# Fitting a nanobody to a cupin surface

How does a binder grip a surface where loops rich in proline, alanine and glycine, with few side chains able to form hydrogen bonds, adjoin helices and charged strands? That is the problem posed by this quercetin dioxygenase-like cupin family protein from Actinomycetes. Every structure and binding outcome here is a computational prediction, not a measurement.

Target sequence: MDTTVITNATADAFAMPNTRAVPVATGADTGDGWEALELTLQPGAASPPHTLSADKVFYLADGVLEVEVDGATHTLGAGDVARIPAGIVHRYRNASDASARLLVLVTGATQVSFLRGMGRLGQAGQPEPGAVAEHAAAHGVRIMTPAG

Starting nanobody: EVQLVESGGGLVQPGGSLRLSCAASGFTFSQGSIAWFRQAPGKEREGVSGIYLFYGVTYYADSVKGRFTISSDNAKNTVYLQMNSLRPEDTAVYYCARDVYQRSNPWDPSYYDYWGKGTLVTVSS

Here is the predicted structure of the unmutated complex.
């Protein structure tokens, strides 16, 4: 793994709905061991409930973020951490009126490519039914349906 | 300005079918969620079904699973509720609503920022 410095001017950023993503380390950098991204979430940015086949850590650098883990809702402020093991259902939401910035670490080498694909799906407008689920499944992500 | 307009309500016999429409304007349709709520006389407004627009994820109250189907048509900025095998208990005013922030409890009406005026569905012999 080569030494490098990434600044705002040199970041390889990409967009998802209401979210700017910056890959910090990809599988190629780490020998497929782990990945890291910085996400900047605009007000209203949210995920559905989902699981990964990988372990995930959130570190909230700025703002406020609601995180639901295994049915329990937590409000994170700057400096707070959520650790989410593989298979655990979670969701996140920026319910505030300001942006939130977080660092996401994951095991394996699937999540940078997963999020890039989510960005591409968003560029085409609203994706066809099933397209998001197929893309998610190909990257070890399962999207859950809210209980009735 | 955000506007939600329901249509398609009416009188139908038990076992019949009806298709409700929620025509939306004034916002980016690819974000947020749209849900159907209903309110029967003397009862609290309750959630029926909803859709997270970008993710295409649909969900249903247990009382309507297998009978109702929610869908969207992005080109028309419209959400549909297909109601099959209707029962007298489905009689209500049906409202569509939008939650821009996709809050944690999709069944809680207080989390929805914008509401239509409703369309009456009566299921009776």
């Amino acid at each position: 793994m080569d030494t490098t410095v990434i600044t705002n001017a040199t970041a390889d950023a990409f967009a998802m709905p209401n979210t700017r993503a910056v890959p910090v380390a990809t599988g190629a950098d780490t020998g497929d061991g782990w990945e890291a991204l910085e996400l900047t979430l605009q007000p209203g940015a949210a995920s559905p409930p989902h699981t990964l086949s990988a372990d995930k850590v959130f570190y909230l650098a700025d703002g406020v973020l609601e995180v639901e883990v295994d049915g329990a809702t937590h409000t994170l402020g700057a400096g707070d951490v959520a650790r989410i093991p593989a298979g655990i259902v979670h969701r996140y939401r920026n319910a505030s009126d300001a942006s939130a910035r977080l660092l996401v670490l994951v095991t394996g080498a699937t999540q940078v490519s997963f999020l890039r694909g989510m960005g591409r799906l968003g560029q085409a407008g609203q994706p066809e039914p099933g397209a998001v689920a197929e893309h998610a499944a190909a990257h070890g992500v399962r999207i859950m349906t809210p209980a009735g | 300005e955000v506007q939600l307009v329901e249509s398609g309500g009416g009188l139908v016999q038990p076992g019949g079918s009806l298709r409700l429409s929620c025509a939306a304007s004034g916002f980016t349709f690819s974000q947020g969620s749209i849900a159907w709520f209903r309110q029967a006389p003397g009862k609290e407004r309750e959630g029926v079904s909803g859709i997270y627009l970008f993710y295409g994820v649909t969900y249903y109250a247990d009382s309507v699973k297998g009978r109702f189907t929610i869908s969207s048509d992005n080109a028309k900025n419209t959400v549909y509720l297909q109601m099959n095998s209707l029962r007298p208990e489905d009689t209500a005013v049906y409202y569509c609503a939008r939650d821009v922030y996709q809050r944690s409890n999709p069944w809680d009406p207080s989390y929805y920022d914008y509401w239509g005026k409703g369309t009456l569905v009566t299921v009776s012999s």

Numbering runs sequentially along each chain, without an antibody numbering scheme. All substitutions are in the binder. Each mutant is built on and compared with the reference, the best design so far.

## Around the target's Pro17 and Asn18

Is Phe54Met predicted to make the nanobody a weaker binder?

Result: Yes, weaker. In CDR2, Phe54 rests against the target's Pro17, Met118, Gly122 and Pro127, whereas the mutant cannot be placed reliably. A flat, rigid ring may cover this nonpolar patch better than a flexible chain.

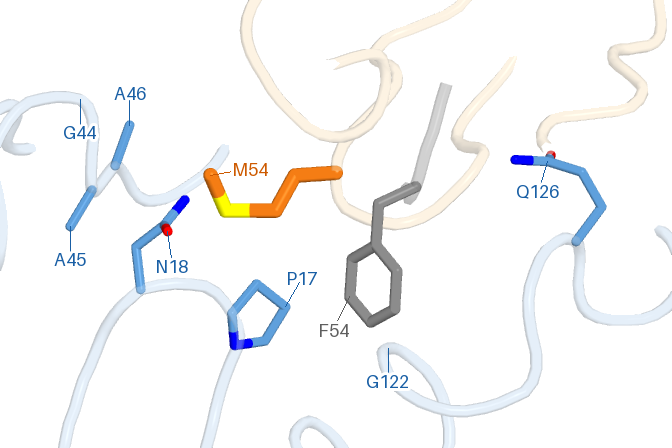
Phe54Met near the target's Pro17, Gly122 and Gln126, with the old side chain gray, the new one orange and target residues blue. Each close-up shows one of several predicted models, with close polar atoms joined by dashes; some don't hold up in repeat predictions, and the text doesn't count them.

Imagine a version differing only by Gln31Asn. How would its predicted affinity compare?

Result: Lower than the reference. Gln31 in CDR1 hydrogen-bonds to the target's Asn18. Asparagine keeps the amide but may be too short to reach, though the mutant's position is uncertain.

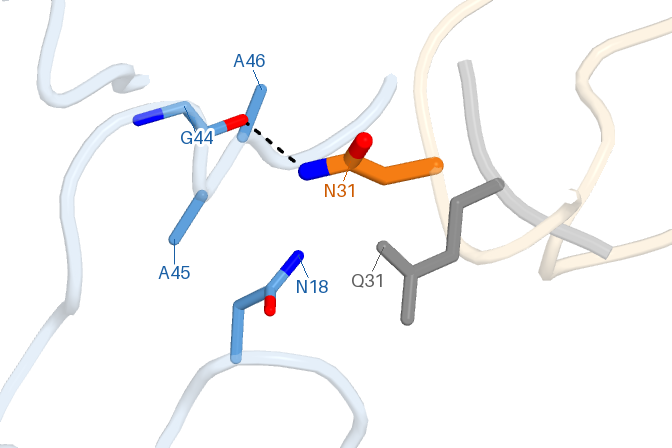
Gln31Asn near the target's Asn18 and Ala46.

## The charged strands and flanking loops

With Ser104Lys, would the modelled binder hold on more firmly?

Result: No, less firmly. Ser104 in CDR3 only grazes the target's Glu68 and Arg93, and no dependable binding mode emerges with lysine. Its positive charge could suit the glutamate but may be unwelcome near the arginine.

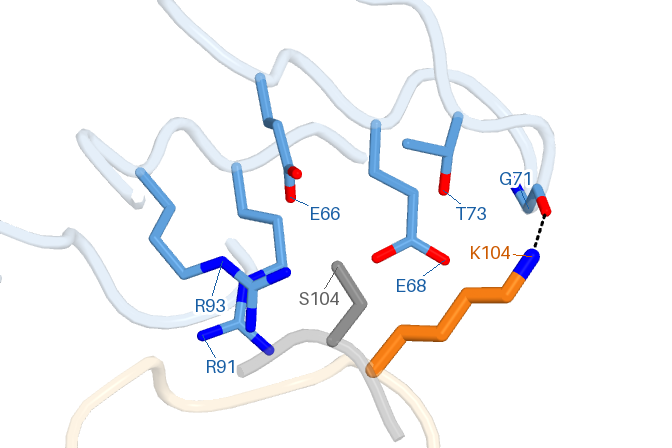
Ser104Lys near the target's Glu68, Arg91 and Arg93.

Does Tyr55Asn/Gln102Glu/Arg103Glu improve predicted recognition of the target?

Result: No, recognition worsens. Tyr55 in CDR2 hydrogen-bonds to the target's Ala46 backbone and lies against Ser47, Pro48 and Met118. In CDR3, Gln102 touches the target's Ala46 and makes backbone hydrogen bonds to Arg91 and Arg93, which Arg103 brushes. The mutant has no trustworthy placement. Losing the ring may outweigh any attraction to the arginines, but the three effects cannot be separated.

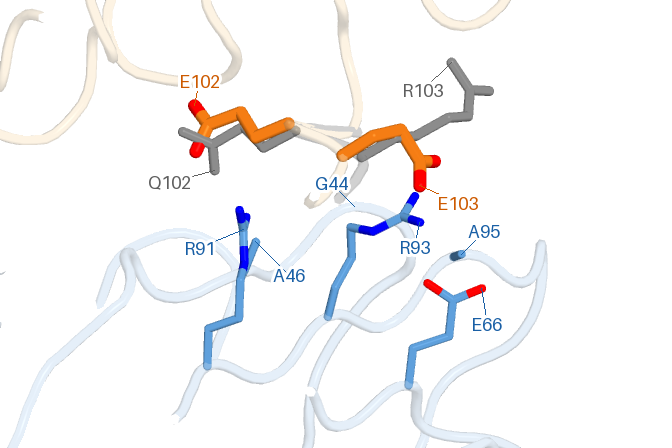
Gln102Glu and Arg103Glu, overlaid on the earlier design's pose, near the target's Ala46, Arg91 and Arg93.

What is the expected outcome of Ser30Glu?

Result: Probably diminished binding. Ser30 in CDR1 sits against the target's Gln126, and the mutant's orientation is unresolved. A larger, charged side chain may be hard to accommodate there.

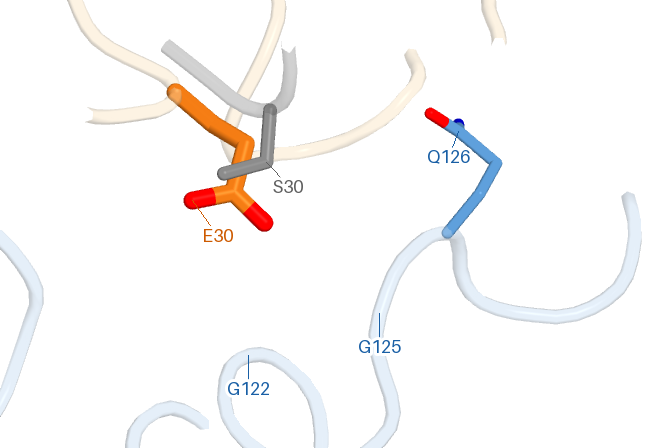
Ser30Glu near the target's Gly125 and Gln126.

Does Tyr59Thr weaken predicted binding?

Result: Yes, it does. Tyr59 in CDR2 leans on Pro146 in the target's tail, while the mutant finds no convincing fit. Aromatic rings pair well with proline, and threonine probably cannot supply that surface.

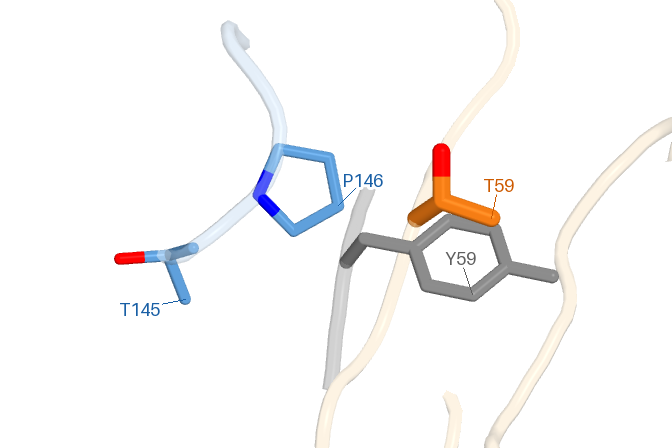
Tyr59Thr near the target's Thr145 and Pro146.

Suppose the only change is Tyr101Ser. How would the computed affinity compare?

Result: Higher, and this mutant becomes the reference. In CDR3, Tyr101 touches the target's Gly44, whereas serine touches Arg93. The binder's Ser104 gains a hydrogen bond to Glu68 and its Val57 meets Thr145, while its Gln102 loses the backbone bond to Arg93. The benefit may come from a resettling of the interface.

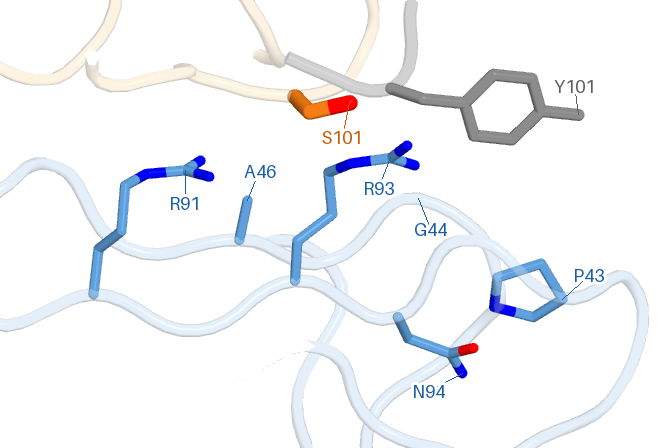
Tyr101Ser near the target's Gly44, Arg91 and Arg93.

## The target's tail and the binder's CDR2 and CDR3

Would Tyr59Val give a firmer predicted grip?

Result: No, a far looser one. Again the ring against the target's Pro146 is removed, and the complex is poorly defined. Since both threonine and valine fall short, reach or ring shape probably matters more than hydrophobicity alone.

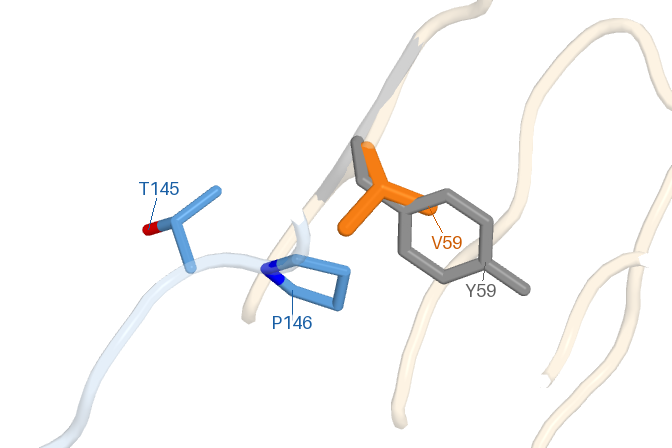
Tyr59Val, overlaid on the earlier design's pose, near the target's Thr145 and Pro146.

Does Val57Ala improve modelled recognition?

Result: No, it worsens greatly. Val57 in CDR2 nestles against the target's Thr145, and the alanine mutant has no reliable placement. Removing two methyl groups plausibly leaves a gap against the tail.

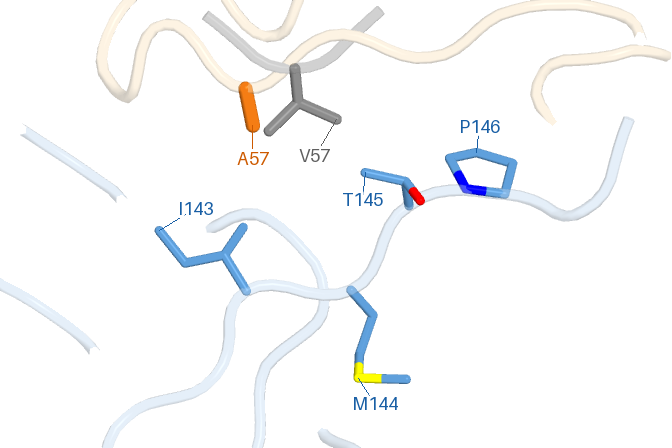
Val57Ala near the target's Ile143, Thr145 and Pro146.

What outcome is expected from Ser101Trp?

Result: Probably unchanged binding, so serine stays. Tryptophan also touches the target's Arg93. The binder's Gln31 gains a hydrogen bond to the Pro43 backbone and its Tyr55 meets Ser47, but its Phe54 leaves Leu121, Gly122 and Pro127. These shifts may cancel. Because a large ring is tolerated, size alone does not explain serine's advantage over tyrosine.

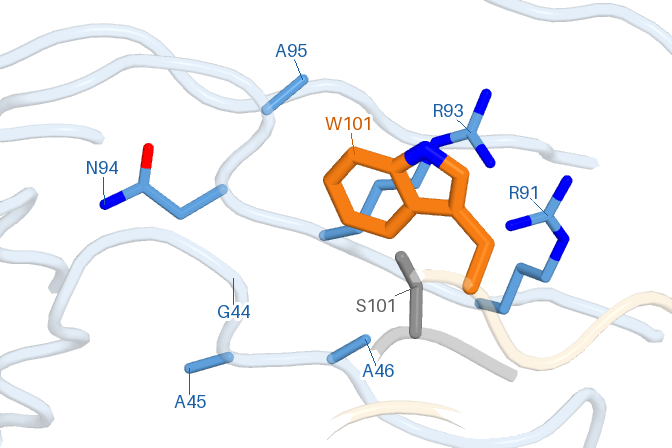
Ser101Trp near the target's Gly44, Arg91 and Arg93.

Is Leu53Phe predicted to weaken the binder?

Result: Yes, binding is weaker. Leu53 in CDR2 scarcely reaches the target's Gln126, and the mutant cannot be positioned with confidence. So slight a contact does not explain the loss.

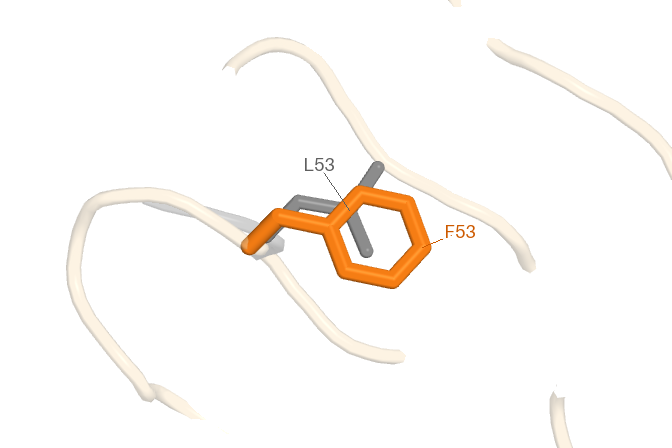
Leu53Phe, with no target residue close enough to be drawn.

## CDR3 and its neighbours at the interface

Picture the reference with only Arg103Asp. How would its predicted affinity compare?

Result: Far lower. The binder's Arg103 lies near the target's Arg93, so reversing its charge looks attractive, yet the mutant settles into no clear pose. Simple charge pairing does not explain this. The earlier mutant containing glutamate here also fares worse, so arginine may help shape CDR3.

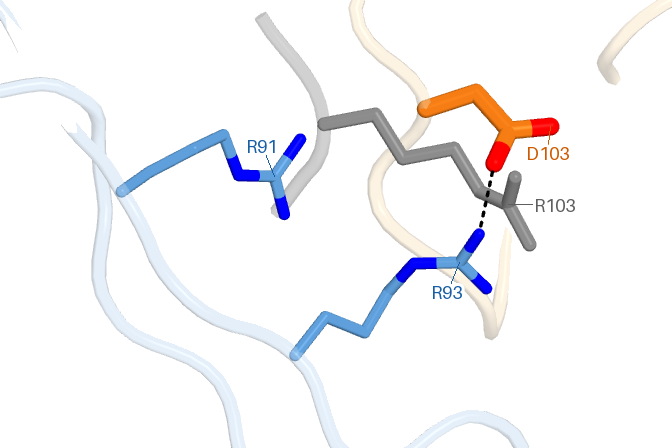
Arg103Asp near the target's Arg91 and Arg93.

With Gln102Met, would the modelled hold be firmer?

Result: Yes, much firmer, making this the reference. Gln102 offers a backbone hydrogen bond to the target's Arg91, whereas methionine lies along Ala46, Ser47 and Pro48. A nonpolar chain of similar length probably suits this loop better than an amide. The binder's Ser101 trades its Arg93 contact for a hydrogen bond to Arg91, its framework Asn74 gains a backbone bond to Gln126, and its Arg103 approaches the like-charged Arg91.

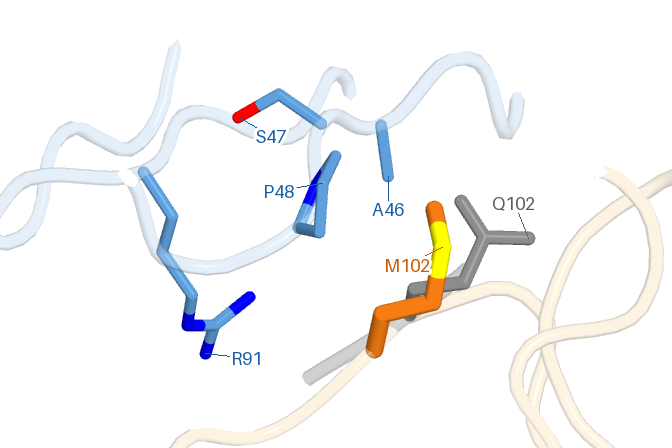
Gln102Met near the target's Ala46, Ser47, Pro48 and Arg91.

Does Trp107His improve predicted recognition?

Result: No, recognition worsens. Both CDR3 side chains hydrogen-bond to the target's Ala147 backbone, but only tryptophan also covers Gly148. Although the binder's Ser101 regains contact with Arg93, the smaller ring apparently gives up useful surface.

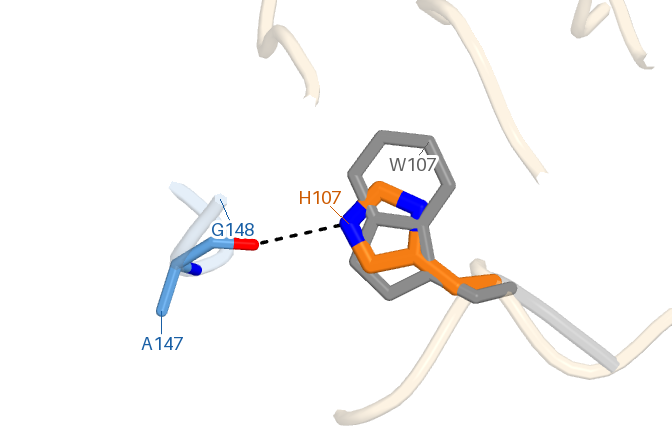
Trp107His near the target's Ala147 and Gly148.

What is the expected outcome of Tyr55Met/Met102Gln/Pro106Val?

Result: Probably greatly diminished binding. In the reference, Tyr55 contacts the target's Pro48, Met118, Val132 and Ile143, Met102 lines the Ala46 to Pro48 loop, and Pro106 in CDR3 meets Pro146. The mutant's arrangement is uncertain. Undoing the favorable Gln102Met likely contributes, but the cost of the other substitutions is unknown.

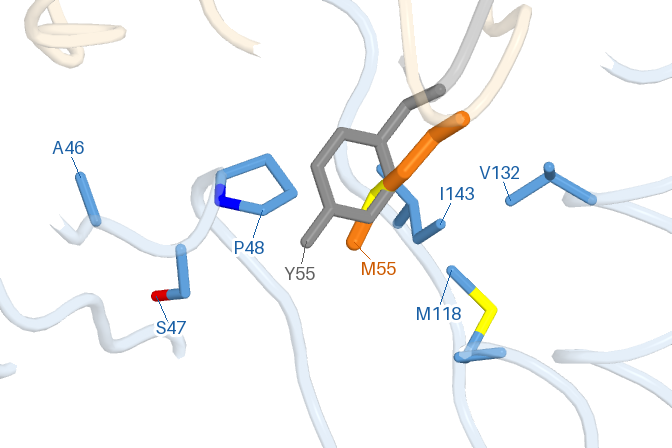
Tyr55Met near the target's Pro48, Met118, Val132 and Ile143.

Does Gln31His/Tyr52Ile/Thr58Gln make for a weaker binder in the prediction?

Result: Yes, far weaker. His31 touches the target's Pro17 instead of bonding to Asn18. In CDR2, Tyr52 spans the target's Pro48, Pro49 and Pro146, whereas isoleucine just grazes Pro48, and position 58 remains marginal beside Thr145. Hydrogen bonds also shift elsewhere, with the binder's Asn74 losing one to Gln126 and its Asp62 gaining one to Gly148. Lost proline coverage is a plausible cause, though no substitution is isolated.

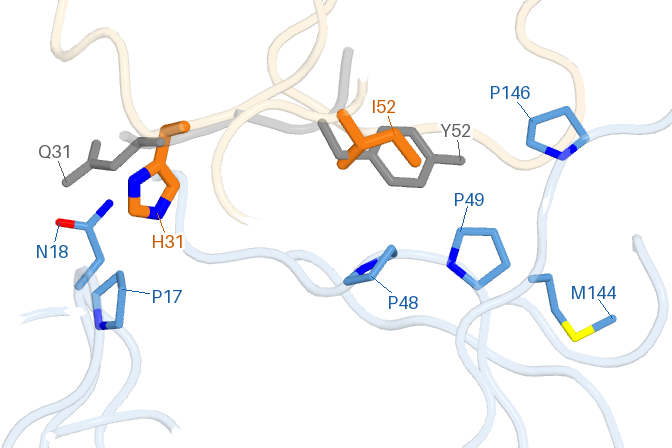
Gln31His and Tyr52Ile near the target's Pro17, Asn18, Pro48, Pro49 and Pro146.

Imagine a version carrying Tyr52Arg/Val100Leu/Ser104Met. How would its computed affinity compare?

Result: Higher, so all three substitutions are kept. Arg52 retains the target's Pro49 and Pro146, though not Pro48, and position 100 in CDR3 stays peripheral. Ser104 touches only the target's Pro49, while methionine adds Glu68, Val89, His90 and Arg91, plus a backbone hydrogen bond to Glu68. The binder's Ser101 now bonds to Arg91 through backbone and touches Arg93, and its Phe54 leaves Met118. Methionine may fill this space without lysine's charge, but the credit belongs to the set.

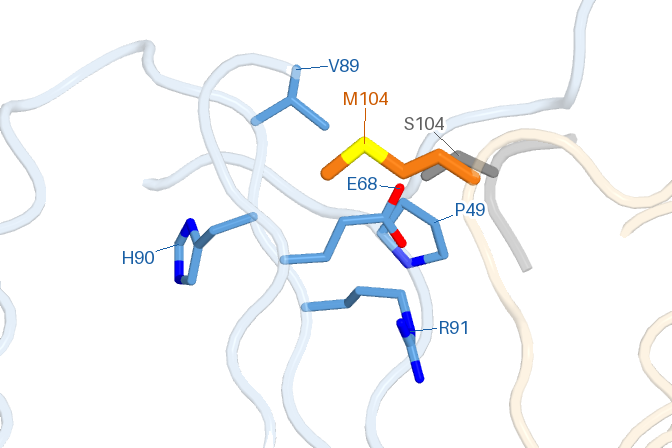
Ser104Met near the target's Pro49, Glu68, Val89, His90 and Arg91.

## The assembled interface

The best design carries Tyr52Arg/Val100Leu/Tyr101Ser/Gln102Met/Ser104Met. It is predicted to bind far better than the start, with a confidently modelled interface.

Final nanobody: EVQLVESGGGLVQPGGSLRLSCAASGFTFSQGSIAWFRQAPGKEREGVSGIRLFYGVTYYADSVKGRFTISSDNAKNTVYLQMNSLRPEDTAVYYCARDLSMRMNPWDPSYYDYWGKGTLVTVSS

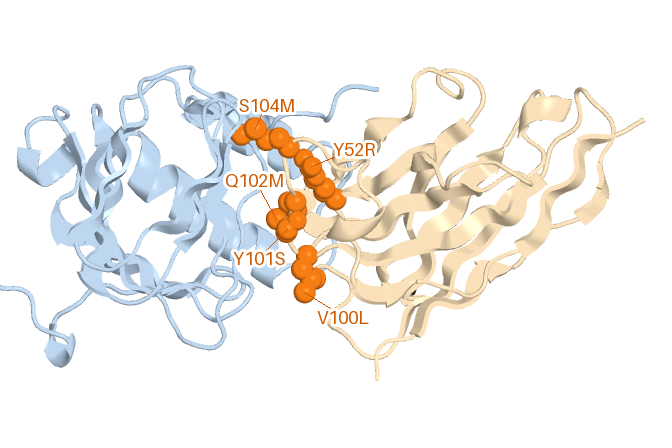
The final complex, with the target pale blue, the binder pale orange and side chains that differ from the start as orange spheres.

## What this target wants

The predictions favor broad, largely nonpolar contact from CDR2 and CDR3. The clearest gain is methionine at binder position 102, along the target's Ala46 to Pro48. Met104 against the strands and a long side chain at 52, reaching the target's Pro49 and Pro146, belong to a favored combination but are untested alone.

The binder's Phe54 and Tyr55 cover the helical patch, with the ring at 54 supported by a single substitution. Its Val57, Tyr59, Pro106 and Trp107 hold the target's tail, where the predictions favor valine over alanine at 57 and large aromatics at 59 and 107. At 101, serine and tryptophan fare comparably, both touching the target's Arg93.

The predictions disfavor shrinking these tail contacts, shortening Gln31, or introducing Glu30, Phe53 or Lys104. They also disfavor aspartate in place of the binder's Arg103, even though the target's nearby arginines seem to invite it.